Designing a minibinder against Thermoprotei archease

A phenylalanine on a target helix, flanked by tyrosines and glutamates, marks the centre of this site on archease from Thermoprotei. The binder has 89 residues. All structures are predictions, and every effect on binding is inferred from how those computed complexes score, with nothing measured.

Target sequence: MKVKYRFLDHPADAFIEAYGDSLEELLENSALAMFDVMVDVSKVEPKVEREVEAKGFDLENLLYNWLEEWLFYYYSESLVFSRFKVEQIVKRNEEYTVKAKGWGEFFNPEKHEPEVEVKAATYCQMFIGKVNDKWIARFILDI

Starting binder: QFLIERIPEVLRRFAEVLRERRGGSSISITVSIVGDDIVVSVSDDDDDDDPAAEIYAEIRRMIDFFRHRLEIDEERAEYFLERYARRLR

Modelled complex:
Amino acid sequence: MKVKYRFLDHPADAFIEAYGDSLEELLENSALAMFDVMVDVSKVEPKVEREVEAKGFDLENLLYNWLEEWLFYYYSESLVFSRFKVEQIVKRNEEYTVKAKGWGEFFNPEKHEPEVEVKAATYCQMFIGKVNDKWIARFILDI
Amino acid sequence: QFLIERIPEVLRRFAEVLRERRGGSSISITVSIVGDDIVVSVSDDDDDDDPAAEIYAEIRRMIDFFRHRLEIDEERAEYFLERYARRLR
Repeated sequence: MKVKYRFLDHPADAFIEAYGDSLEELLENSALAMFDVMVDVSKVEPKVEREVEAKGFDLENLLYNWLEEWLFYYYSESLVFSRFKVEQIVKRNEEYTVKAKGWGEFFNPEKHEPEVEVKAATYCQMFIGKVNDKWIARFILDI
Repeated sequence: QFLIERIPEVLRRFAEVLRERRGGSSISITVSIVGDDIVVSVSDDDDDDDPAAEIYAEIRRMIDFFRHRLEIDEERAEYFLERYARRLR
């Protein structure tokens, strides 16, 4: 089985290392990891579709804004997601733009086995880049 | 100041959407500023409880989302506030 992400030790917040064979896959796995902090994503059925468009002036800003777009759906619509598909990443005039879809369902605490709520993505200890032909991201989520 | 005043306006619109979705003309929702705080009151004249508590929780989460970002980066708070206001139209 291919590992999508793992949780690293941190005294107060959630610290994630995510992987991908492409930047698209890395972003998908990073978003999945964020929801796995909050719920058991294996219990989230991919029934409701939503779209995001995220922009960034570099890869770190892109990752940050990407996570924040999905987190906003959690707060604004009570949605949790278990599947993601990045449809397009373009870089134009030094700006990245990502267009993607996600699938999940309305948060149900009796079904989804809630653990801890993510308040925000942070730039603390953030890394994103290609290492030995593998895309890797590390990021801390404020809980 | 200016941004802090816009949050209740958008949340009142959000509250209207929640009330319509939950089918409750009997549900009363107020969102206001008292000092430096955003204050929410949700009540149901009927029998009550579950729908009003759920609406309060949803509005509370949005308040927390915006206040957290106001403390760190007003541009982020404004971005999401405007994006959310567009979606409510």

That phenylalanine is target F72. Binder helix 2 lays F65 against it and places R61 and M62 by target Y75, while binder R69 pairs with target E68. Helix 3 surrounds target F72 with F80, R83 and Y84, and makes polar contacts with target N65, E69 and E77. All mutations are in the binder, and each candidate is built on and compared with the working design, the best so far.

1. F65Y/R76Q/Y79R/R83H. F65 rests on target F72 and Y75, R76 hydrogen-bonds to target N65, and Y79 and R83 both hold target E69. Predicted affinity is far lower, and no reliable complex emerges. Disturbing both partners of that glutamate may be costly, but the mutations cannot be separated.

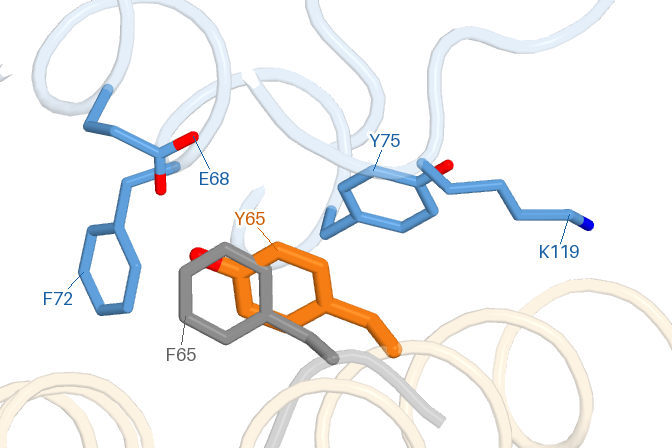
F65Y beside target E68, F72, Y75 and K119, with the old side chain gray, the new one orange and target residues blue. The close-ups each come from a single predicted structure, whose polar contacts are dashed; some don't hold up in repeat predictions, and the text doesn't count them.

2. E58Q/F66Y/R76E/R83Y. E58 grazes target S78 and F66 has no lasting contact, while the arginines engage target N65, E69 and F72. The calculation strongly disfavors the candidate and leaves its placement uncertain. Removing two positive charges and putting a glutamate near an acidic helix plausibly contributes.

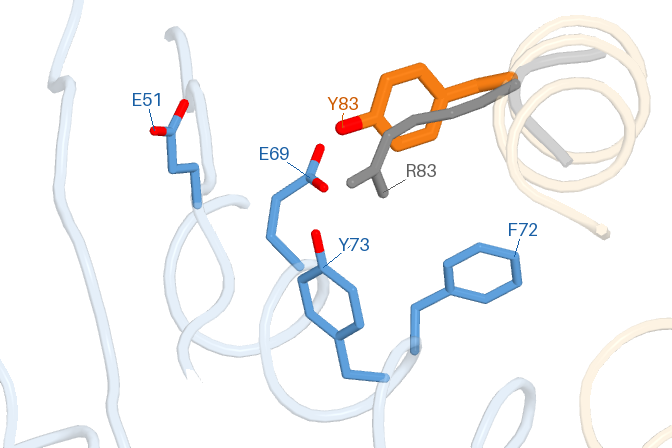
R83Y overlaid on the earlier pose, near target E69, F72 and Y73.

3. F14L/M62Q/H68I/R83K. F14 brushes target S76, H68 skims target K119, A120 and D142, M62 lies on target Y75 and S76, and R83 pairs with target E69. The candidate ranks lower, without a dependable pose. Lysine keeps the charge, so charge at 83 alone does not preserve this interface.

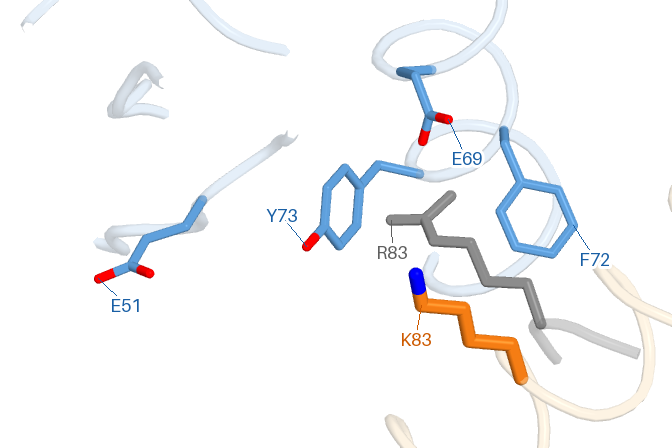
R83K overlaid on the earlier pose, near target E69, F72 and Y73.

4. R76N/F80M/Y84I. R76 bonds to target N65, and the rings of F80 and Y84 flank target F72. The set is predicted to impair binding severely. No trustworthy pose shows why, though losing both rings may leave that phenylalanine poorly covered.

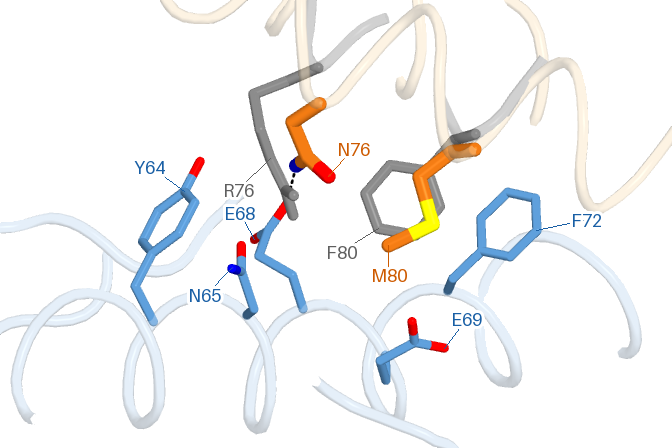
F80M and R76N with target Y64, N65, E68, E69 and F72.

5. M62F/F65Y/R76Q/R83L. M62 and F65 share target Y75, R76 bonds to target N65, and R83 bridges to target E69. Predicted affinity is essentially unchanged, so the starting binder remains the working design. In a shifted pose, F62 and Y65 cover target F72 and Y75, Q76 keeps the hydrogen bond, and L83 leans on target E69 and F72. New packing may offset the lost salt bridge. Evidently F65Y and R76Q, shared with candidate 1, can be tolerated.

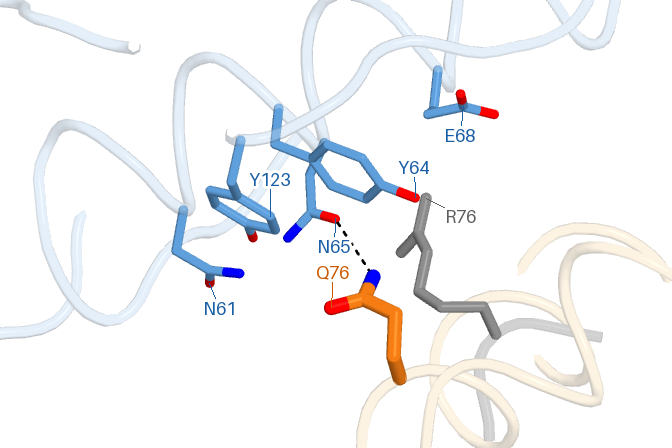
R76Q among target Y64, N65 and E68.

6. F14W/A57R/H68Y. F14 only grazes target S76, A57 has no steady partner, and H68 sits loosely by target K119, A120 and D142. These mutations are predicted to improve binding and enter the working design. Y68 settles against target A120 and D142 and hydrogen-bonds to the aspartate, while W14 and R57 make no lasting contact. The longer reach of tyrosine is the likeliest explanation, although it is not tested alone.

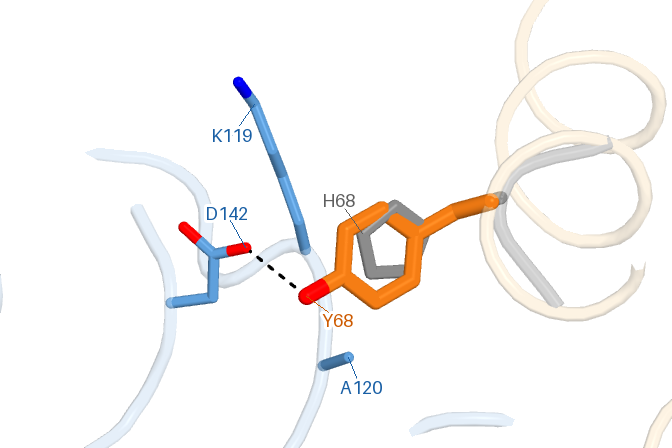
H68Y facing target K119, A120 and D142.

7. Y68T/R83A/R87F. Y68 bonds to target D142, R83 pairs with target E69, and R87 meets target S76 and E77. The candidate ranks far lower. T68 scarcely reaches target A120, and A83 and F87 lose steady contact, so polar anchors appear to be lost on both helices.

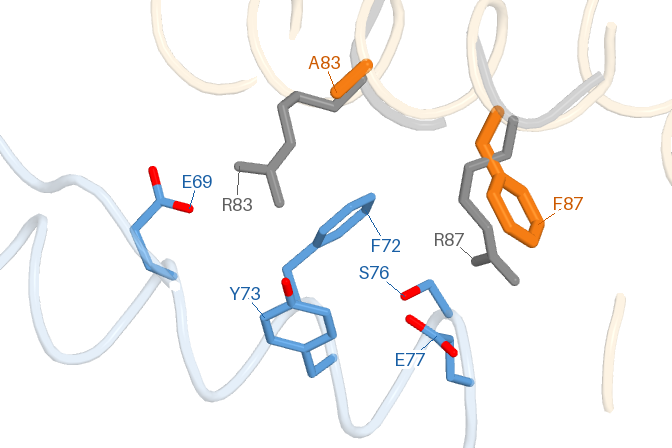
R87F and R83A with target E69, F72, S76 and E77.

8. M62L/F65I/R69K. M62 and F65 cover target Y75, and R69 links target E68 with the backbone of target K119. Predicted affinity falls sharply, and the binder cannot be placed reliably. Isoleucine lacks a flat ring face and lysine offers fewer hydrogen-bonding directions than arginine, so either could matter.

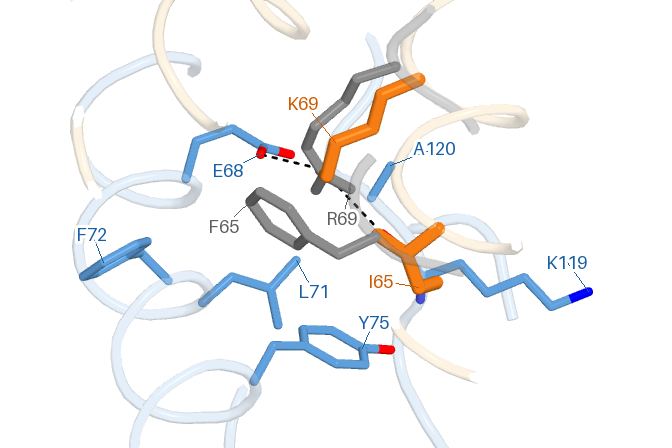
R69K and F65I with target E68, F72, Y75 and K119.

9. D73N/F80M/R83D/R87I. Loop residue D73 brushes target Y64, F80 spans target E68, E69 and F72, and the arginines face target E69 and E77. The combination is heavily disfavored by the calculation. No credible pose results, but an aspartate at 83 could well repel target E69.

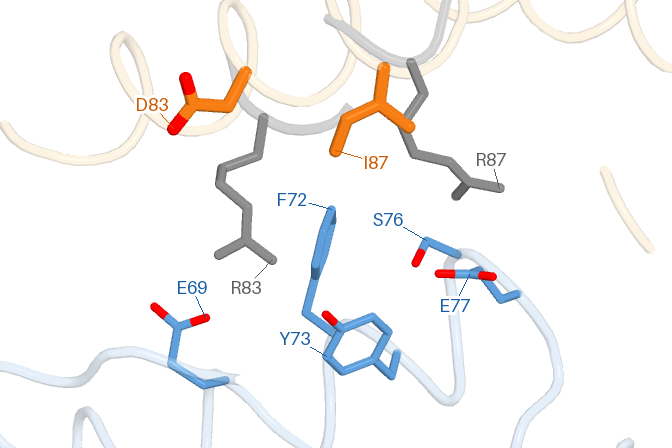
R87I and R83D overlaid on the earlier pose, near target E69, F72 and E77.

10. R61G/M62F. R61 lies along target Y74 and Y75 and hydrogen-bonds to target S78 and the Y74 backbone, and M62 touches target Y75 and S76. The pair is predicted to impair binding. G61 hardly reaches the target and F62 meets only target S76. Binder W14 and R21 gain contacts around target E77, apparently too little to compensate.

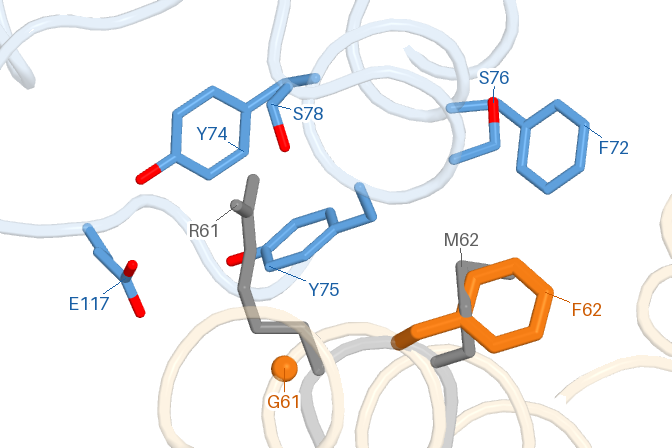
M62F and R61G with target Y74, Y75, S76 and S78.

11. R76L/Y84L. R76 rests on target Y64 and bonds to target N65, while Y84 contacts target F72 and S76. This candidate ranks higher and becomes the working design. L76 lies against target Y64 and E68, L84 stays on target F72, and binder W14 now meets target S76. Compact nonpolar side chains may fit these spots better, and the hydrogen bond to target N65 looks dispensable.

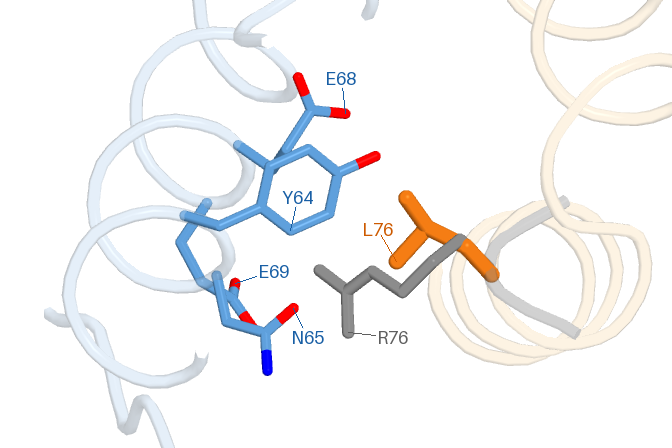
R76L beside target Y64, N65 and E68.

12. R69L/F80L/R83I. The arginines form salt bridges with target E68 and E69, and F80 contacts both glutamates and target F72. Predicted affinity is much lower. The binder shifts, taking L69 to target E117 and both L80 and I83 to target Y75. The original side chains probably help hold it in register.

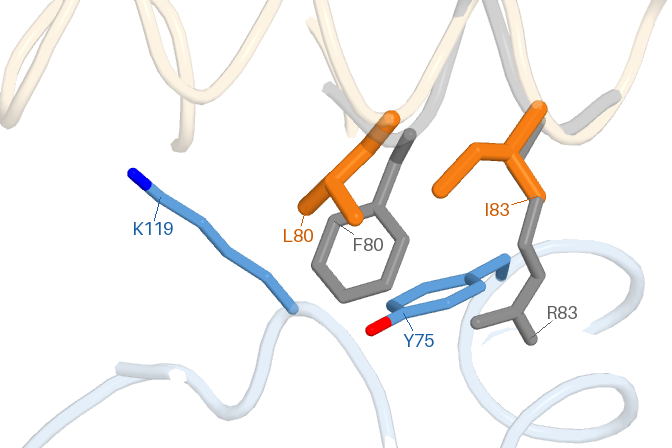
F80L and R83I near target Y75 and K119, with the old binder overlaid on the new pose.

13. L76F/R87K. L76 sits against target Y64 and E68, and R87 bonds to target S76 and pairs with target E77. The calculation disfavors the pair by a wide margin and yields no convincing pose. The ring may be too bulky, or lysine may not replace arginine's hydrogen bonds.

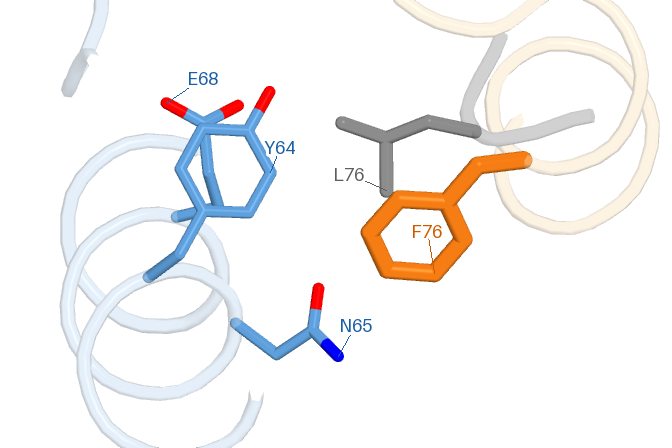
L76F overlaid on the earlier pose, near target Y64, N65 and E68.

14. M62R/Y68K/R83V/R87F. M62 covers target F72, Y75 and S76, Y68 bonds to target D142, and R83 and R87 pair with target E69 and E77. The candidate ranks much lower, with its position unresolved. Placing a charge in the aromatic patch while removing salt bridges is a plausible cause.

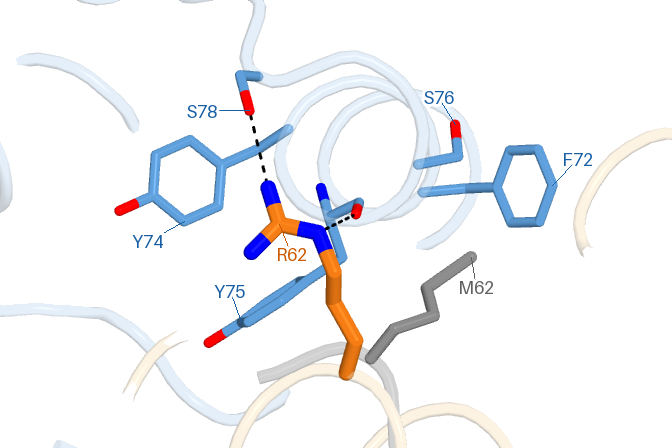
M62R beside target F72, Y75 and S76.

15. I72V/F80Q. Binder I72 has no steady target contact, whereas F80 spans target E68, E69 and F72. The pair is predicted to impair binding greatly. Q80 meets target Y75 instead, and binder W14 leaves target S76. Loss of the ring is the likelier cause, although V72 could alter the binder's own packing.

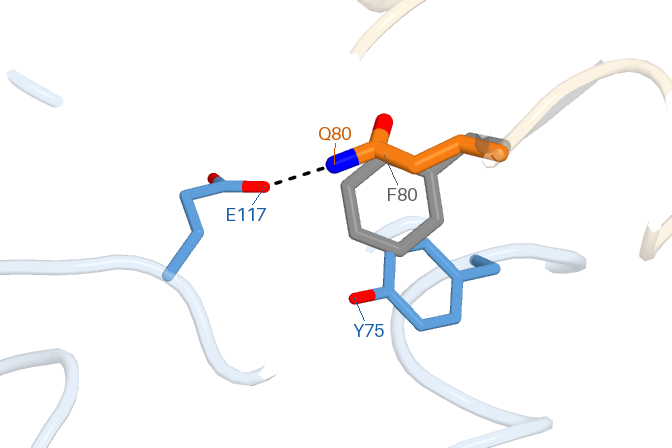
F80Q near target Y75 and E117, with the old binder overlaid on the new pose.

16. F2S/R61G/M62F/F80Y. F2 has no steady partner, R61 now pairs with target E117 and shares target Y75 with M62, and F80 spans target E68, E69 and F72. Predicted affinity is higher, and the working design takes all four mutations. In a shifted pose, Y80 keeps the ring's contacts and hydrogen-bonds to the backbone of target E69. F62 covers target F72 and S76, while G61 only grazes target Y75. Since R61G/M62F ranked lower in candidate 10, the new hydroxyl or the changed background may make the difference.

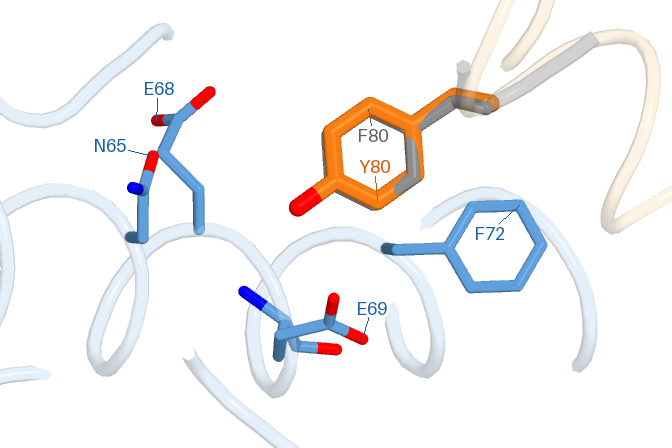
F80Y among target E68, E69 and F72.

17. Q1R/I55A/Y80F. Q1 and I55 make no lasting target contact, and Y80 bonds to the backbone of target E69. The calculation disfavors this candidate. F80 keeps the packing without the hydrogen bond, and binder Y68 loses packing against target K119 and D142. This supports a role for the hydroxyl, though the other mutations could act indirectly.

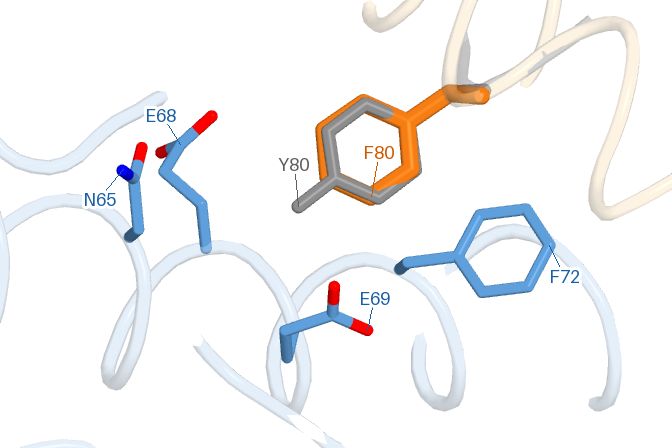
Y80F among target E68, E69 and F72.

Candidate 16 is the best overall, combining its mutations with those of candidates 6 and 11. It ranks far above the start, and its interface is predicted with confidence.

Final binder: QSLIERIPEVLRRWAEVLRERRGGSSISITVSIVGDDIVVSVSDDDDDDDPAAEIYREIRGFIDFFRYRLEIDEELAEYYLERLARRLR

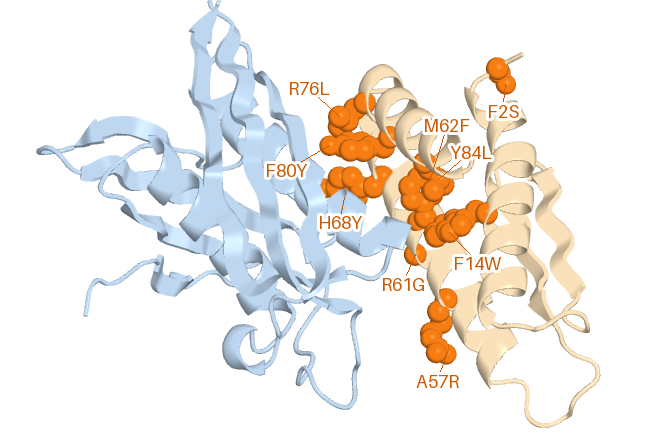
The final complex, with the target pale blue, the binder pale orange and side chains that differ from the start as orange spheres.

The predictions favor a hydrophobic enclosure for target F72: rings at binder 62, 65 and 80, with leucine at 84. Tyrosine is preferred at 80, where it also reaches the target backbone. A modest nonpolar side chain at 76 suits target Y64.

Around that core, they favor polar groups matched to the target's carboxylates: binder Y68 for target D142, R69 for target E68, Y79 and R83 for target E69, and R87 for target S76 and E77. The salt bridge from 83 can be traded away in one setting, with no predicted gain.

The calculations argue against nonaromatic residues at 80, acidic residues facing the glutamates, and removing several polar anchors together. Candidates with lysine in place of an interface arginine also rank lower. Because mutations always come in groups, these preferences are firmer for combinations than for single residues.